Engineer: The target is an ABM domain-containing protein from Verrucomicrobiota: MTTAKPVIVHAGLRVKDGAADEFIKLASSVVEETRKEPGCVRYQLLQDVFDRQTFYFFEEYADENAYQEHRTKPYMTAFRPERERLLDKYLGVRIMSERFIS

The starting nanobody, numbered sequentially like the target: QVQLQESGGGLVQAGGSLRLSCAASGQTSDILRMGWFRQAPGKEREFVALILWLLGVPYYADSVQGRFTISRDNAETTVYLQMNSLKPEDTAVYYCAAREIYGRGAPDEFQYWGQGTQVTVSS

The predicted pose of the binder on its target:
Amino acid sequence: MTTAKPVIVHAGLRVKDGAADEFIKLASSVVEETRKEPGCVRYQLLQDVFDRQTFYFFEEYADENAYQEHRTKPYMTAFRPERERLLDKYLGVRIMSERFIS
Amino acid sequence: QVQLQESGGGLVQAGGSLRLSCAASGQTSDILRMGWFRQAPGKEREFVALILWLLGVPYYADSVQGRFTISRDNAETTVYLQMNSLKPEDTAVYYCAAREIYGRGAPDEFQYWGQGTQVTVSS
């Protein structure tokens, strides 16, 4: 039986004016590679409908180890400086687990 | 629409080196990956190397790891394959391939292919 506790991550950021298209392209590479990870349950890049510079990543990993493995991937290491170059500000990161009990 | 043109193939003795080039033209701004595949006579086409175009992260087949190096030139939309320590088993037609961000199909499919360039490694 599984004893895994899924890890859910919501991360928000706002990119610089004019940077949205470039950010989408960079992040799309990350989305494609991350979805190939065996421990990745969900990985979504979301863009605010009205504020086109605002983005969220909605992520779910099978367990804590899967989450930590994702963070060390070469494409994550390569992505971070590019994200920083395009970034206006971070909107926050929440690392969560489901509190459903039935 | 993207067109790919390979060059740099040829005949080389075992232990030698070759450098392949693949220039992309057309609507190249949405390329997400570029890479190399090869096909030897009577065999299926096999993966050799790819590079995540925007992030610069390379991937290699086990059979070429440590001998081949993939690299890119963003200004010319060109990918290179430096092939060192060549073996007769590396003899094949080498194909350049590209995947774009908005292309339909499976995430690991490539939509654009070059005509191929022959690499022959003599013993």

Analyst: All structures and outcomes here are computed, not measured by experiment.

Engineer: How would binding shift if the binder took on Trp53Met?

Analyst: It would probably hardly shift. Neither side chain at this CDR2 position makes steady contact with the target, although nearby binder Leu55 loses its packing against target Ser29. The starting design remains the template, our running best.

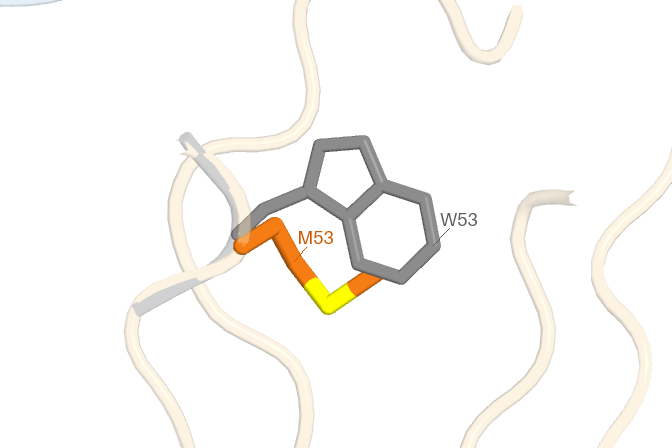
Trp53Met, with no target residue near enough to draw; close-ups show old side chains in gray, new ones in orange and target residues in blue. Only one of the repeated predictions is pictured each time, with dashes for its possible hydrogen bonds; the text counts only contacts that most of the models share.

Engineer: Categorise Leu54Phe + Gly103Ala + Glu109Asp: affinity-enhancing, reducing or neutral?

Analyst: Affinity-enhancing, by prediction, so this becomes the template. In CDR2, Phe54 rests against target Lys25 and Leu26, as leucine does. The CDR3 swaps make no steady contact, but binder Asp108 gains a salt bridge to target Lys36, while binder Val57 loses target Tyr75. This trial cannot credit any single swap.

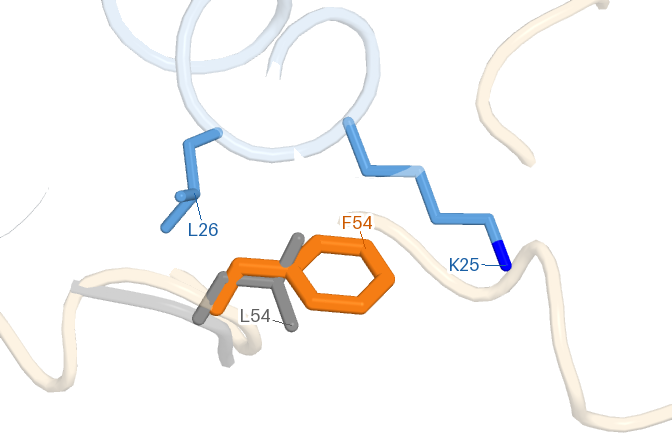
Leu54Phe beside target Lys25 and Leu26.

Engineer: Is Leu55Ile a favourable change?

Analyst: No, it is predicted to be highly unfavourable, and we keep the template. Leu55 in CDR2 nestles among target Leu26, Ser29, Ala78 and Phe79, a largely hydrophobic helical patch. With isoleucine, no reliable binding arrangement emerges. It is just as hydrophobic but branches nearer the backbone, so shape probably matters here.

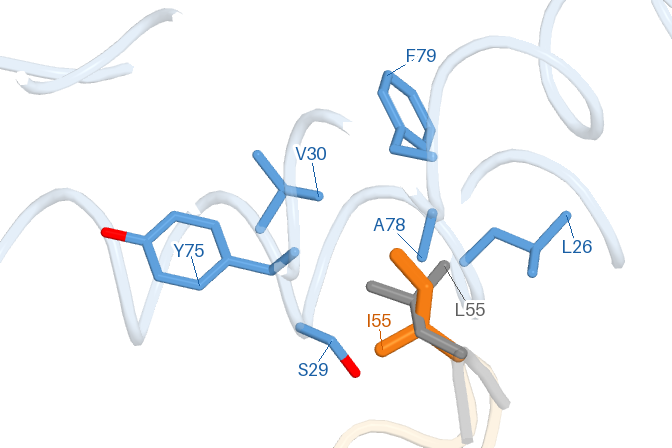
Leu55Ile with target Leu26, Ser29, Val30, Tyr75, Ala78 and Phe79.

Engineer: Does the Phe54Leu variant bind more poorly than the template, or at least as well?

Analyst: Predicted binding is comparable, so Phe54 stays. Leucine covers the same target Lys25 and Leu26, though binder Leu32 loses touch with target Ser29 and Glu32. Since this reversal costs little, the earlier gain probably owes more to one or both CDR3 swaps than to the ring.

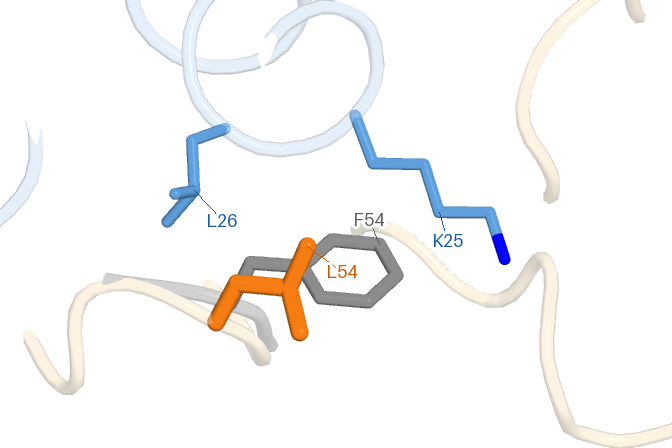
Phe54Leu beside target Lys25 and Leu26.

Engineer: Identify the impact of Ile101Ala on binding strength.

Analyst: Predicted strength decreases, so we keep Ile101. This CDR3 residue lies against target Ile24, Lys25 and Ser28, whereas alanine makes no steady contact. Binder Leu32 also loses target Ser29. A methyl group seems too short to cover that stretch of the target.

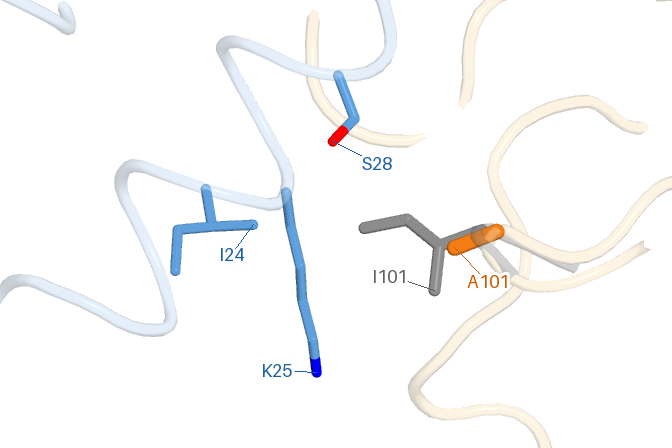
Ile101Ala with target Ile24, Lys25 and Ser28.

Engineer: What would Arg33Lys do to binding?

Analyst: It would probably strengthen it, and Lys33 enters the template. Both side chains at this CDR1 position form salt bridges with target Glu32 and Glu33, and both sit near the like charge of target Lys36. Lysine's smaller charged tip may fit better, but the unchanged contacts don't explain the gain.

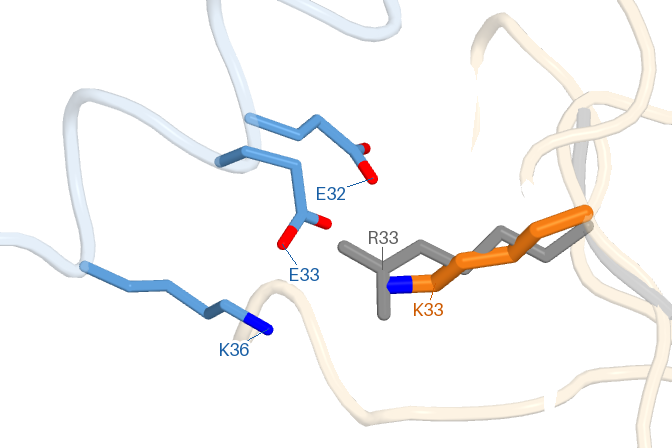
Arg33Lys with target Glu32, Glu33 and Lys36.

Engineer: How would you classify Ser29Phe + Leu52Tyr + Arg99Asp?

Analyst: As strongly affinity-reducing in the prediction, with no dependable placement on the target. In the template, which we keep, binder Ser29 has a backbone hydrogen bond to target Lys25, binder Leu52 leans on target Glu33, and binder Arg99 forms a salt bridge with target Glu32. Aspartate could repel that glutamate and either ring could crowd the interface, but the effects are inseparable here.

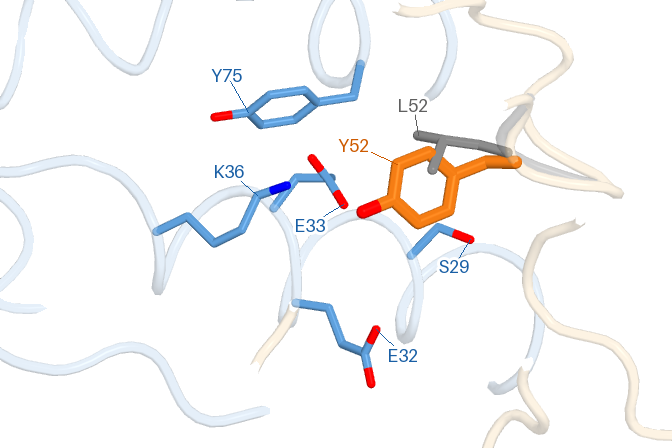
Leu52Tyr, with the variant laid onto the earlier design's pose, beside target Ser29, Glu32, Glu33, Lys36 and Tyr75.

Engineer: Would Ser29Asp in the binder be favourable?

Analyst: It is predicted to be neither favourable nor harmful, so serine stays. The backbone hydrogen bond between this CDR1 residue and target Lys25 persists, which may explain the tolerance. The added negative charge forms no salt bridge with that lysine.

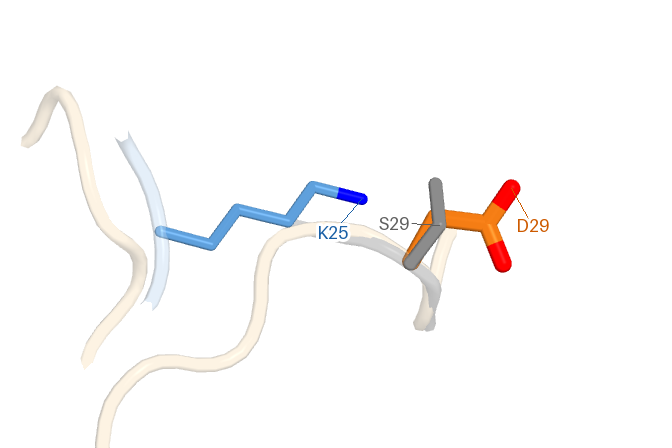
Binder Ser29Asp beside target Lys25.

Engineer: Is the Val57Ser + Tyr59Arg + Asp108Glu variant a poorer binder than the template, or does it match or beat it?

Analyst: It is predicted to be far poorer, with no credible bound structure, so the template stands. There, binder Val57 touches target Pro74, binder Tyr59 hydrogen-bonds to target Glu33, and binder Asp108 pairs with target Lys36. Serine offers less hydrophobic surface, while arginine and glutamate change the reach of the polar groups. Any of these might be responsible.

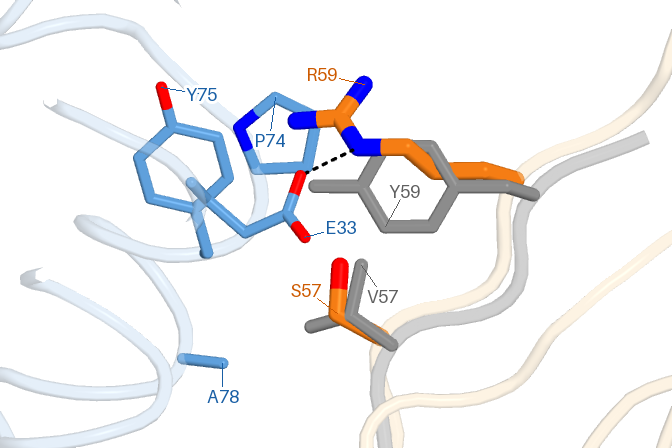
Val57Ser + Tyr59Arg with target Glu33, Pro74, Tyr75 and Ala78.

Engineer: What is the impact of Trp53Met + Tyr102Gly?

Analyst: Predicted binding strength increases, and both swaps join the template. Position 53 still has no steady contact. In CDR3, Tyr102 only grazes target Ile24, and glycine gives that up. Trp53Met alone is about neutral on the starting design, which points toward Tyr102Gly or the combination. Glycine may let the loop settle better, but the contacts offer no explanation.

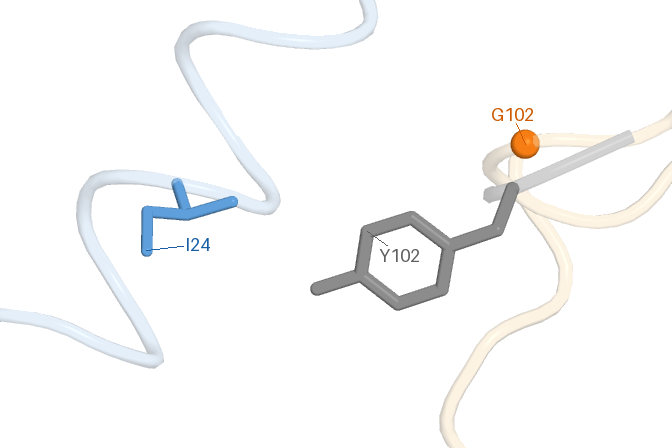
Tyr102Gly beside target Ile24.

Engineer: How would binding shift with Leu55Val?

Analyst: It would likely weaken, so Leu55 stays. Leucine sits firmly against target Ser29, Ala78 and Phe79, while the shorter valine merely brushes these and Leu26. Like isoleucine, valine branches next to the backbone, so the patch seems to prefer leucine's branching farther out.

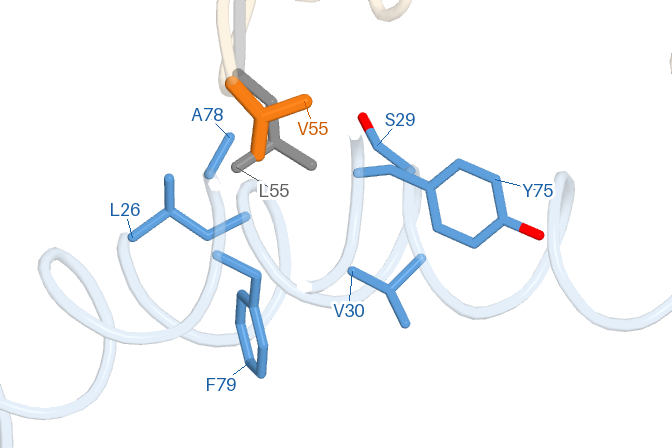
Leu55Val with target Leu26, Ser29, Val30, Tyr75, Ala78 and Phe79.

Engineer: Which category does Arg99Tyr fall into?

Analyst: Sharply affinity-reducing, as modelled, so we keep arginine. The swap removes the charge behind the CDR3 salt bridge to target Glu32, and the variant has no convincing position on the target. That suggests arginine is an anchor that a rigid, neutral ring cannot replace.

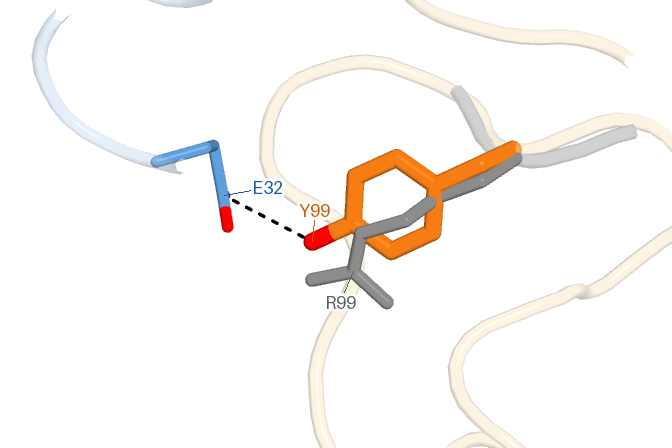
Arg99Tyr beside target Glu32.

Engineer: Could you say whether Glu100Asp is favourable?

Analyst: It is predicted to be neutral, and the template is unchanged. Neither acid at this CDR3 position contacts the target steadily. Binder Arg99 gains packing against target Glu32 and binder Leu32 loses target Ser29, with little apparent net effect.

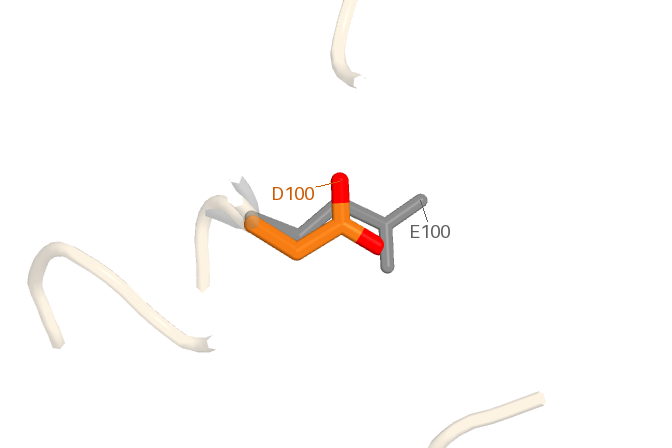
Glu100Asp, with no target residue near enough to draw.

Engineer: Does Asp30Asn + Leu32Phe + Pro107Leu leave binding poorer than the template's, or no worse?

Analyst: Far poorer, by prediction, so none is kept. In CDR1, Asp30 forms a salt bridge with target Lys25, which neutral asparagine hardly reaches. Phe32 keeps leucine's contacts with target Ser29 and Glu32 but loses Ser28. Binder Phe54 also loses target Leu26.

In CDR3, Leu107 adds target Arg35 to proline's contact with Lys36, and Gly102 gains a backbone hydrogen bond to target Glu32. These gains apparently don't compensate. The lost salt bridge is a plausible cause, but it isn't isolated.

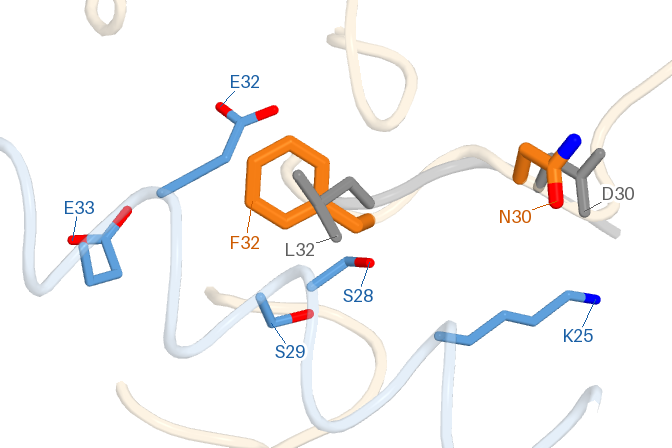
Leu32Phe + Asp30Asn with target Lys25, Ser28, Ser29, Glu32 and Glu33.

Engineer: Identify the effect of Leu52Arg.

Analyst: Predicted binding strength falls steeply, so leucine stays. Leu52 in CDR2 rests on target Glu33, and arginine might seem a natural partner for that acid, yet no trustworthy complex emerges. Perhaps the site suits a compact nonpolar side chain, especially with binder Lys33 and Tyr59 already engaging that glutamate.

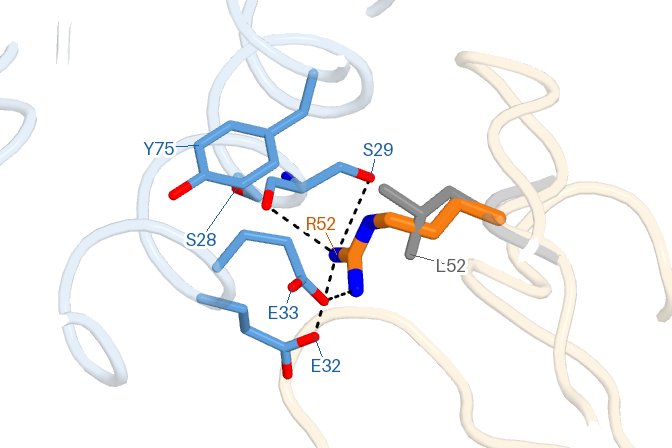
Leu52Arg with target Ser28, Ser29, Glu32, Glu33 and Tyr75.

Engineer: How would binding respond to Val57Tyr?

Analyst: It would likely weaken, and the template holds. Val57 in CDR2 meets target Pro74 and Tyr75, whereas tyrosine keeps only Pro74, although binder Tyr59 gains packing on target Glu33. The larger ring probably fits this spot less well.

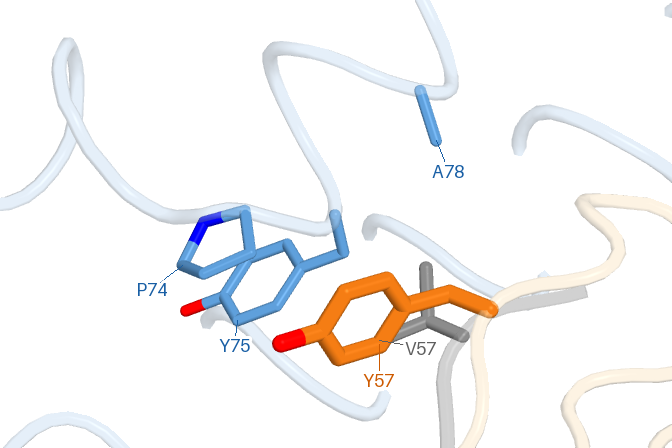
Val57Tyr with target Pro74, Tyr75 and Ala78.

Engineer: Categorise Phe54Leu + Arg99Lys.

Analyst: Strongly affinity-reducing in the prediction, so neither carries forward. Leu54 still covers target Lys25 and Leu26, and Lys99 keeps the salt bridge to target Glu32 while also packing against it. However, binder Leu32 loses target Ser28 and Glu32, and binder Leu55 loses target Ser29.

Phe54Leu alone is about neutral on an earlier template, so suspicion falls on Arg99Lys or the pairing. Arginine's reach and broad guanidinium group may matter as well as its charge.

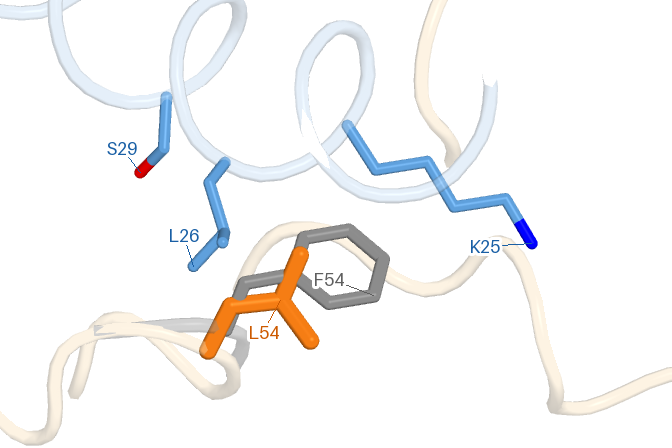
Phe54Leu with target Lys25, Leu26 and Ser29.

Engineer: Is Phe54Tyr + Leu55Phe + Pro107Asn a favourable change?

Analyst: No, it is predicted to be unfavourable, and the template stays. Tyr54 keeps target Lys25 and Leu26. Phe55 adds target Leu26 and Val30 to leucine's contacts. Asn107 keeps target Lys36, and both packs against target Glu32 and hydrogen-bonds to its backbone.

In CDR1, though, Ser29 loses its backbone hydrogen bond to target Lys25, and Leu32 loses target Ser28. Extra bulk may displace that loop, but no single swap can be blamed.

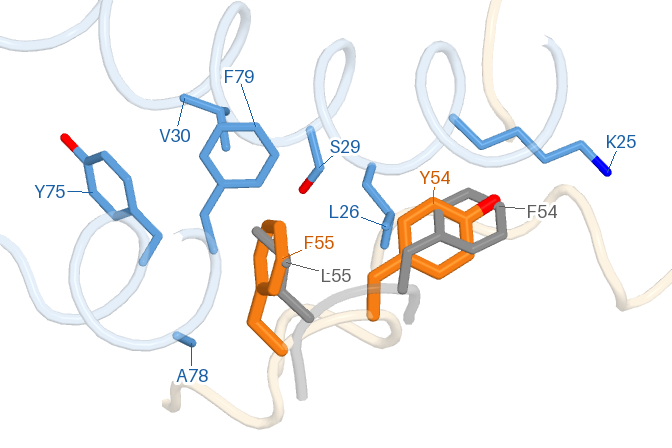
Leu55Phe + Phe54Tyr with target Lys25, Leu26, Ser29, Val30, Tyr75, Ala78 and Phe79.

Engineer: Which design is best overall?

Analyst: The one carrying Arg33Lys + Trp53Met + Leu54Phe + Tyr102Gly + Gly103Ala + Glu109Asp. It is predicted to bind far better than the start, with moderate confidence in the modelled interface.

Its sequence is: QVQLQESGGGLVQAGGSLRLSCAASGQTSDILKMGWFRQAPGKEREFVALILMFLGVPYYADSVQGRFTISRDNAETTVYLQMNSLKPEDTAVYYCAAREIGARGAPDDFQYWGQGTQVTVSS

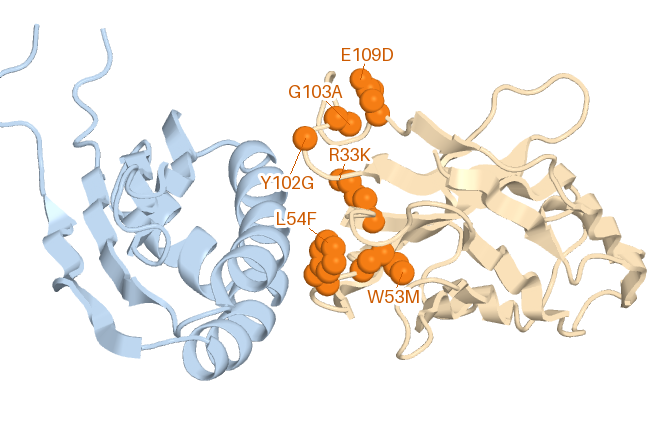
The whole final complex, with the target in pale blue, the binder in pale orange and side chains that differ from the start as orange spheres.

Engineer: What does this target want from a binder?

Analyst: The predictions favour closely fitted hydrophobic side chains on its helices. The clearest cases are binder Leu55 against target Ser29, Ala78 and Phe79, Leu52 on target Glu33, Val57 on target Pro74 and Tyr75, and Ile101 by target Lys25. Binder position 54 accepts phenylalanine or leucine over target Lys25 and Leu26.

They also favour specific charged partners: binder Arg99 for target Glu32, and lysine over arginine at binder position 33 for target Glu33. Binder Asp30 with target Lys25, Asp108 with target Lys36, Tyr59 with target Glu33, and the packing of binder Leu32 and Pro107 look worth preserving, though these change only in combined trials.

In the binder, the predictions argue against isoleucine or valine at 55, arginine at 52, tyrosine at 57, alanine at 101 and replacing Arg99. Added contacts or a matching charge seem to count for little if they disturb the neighbouring fit.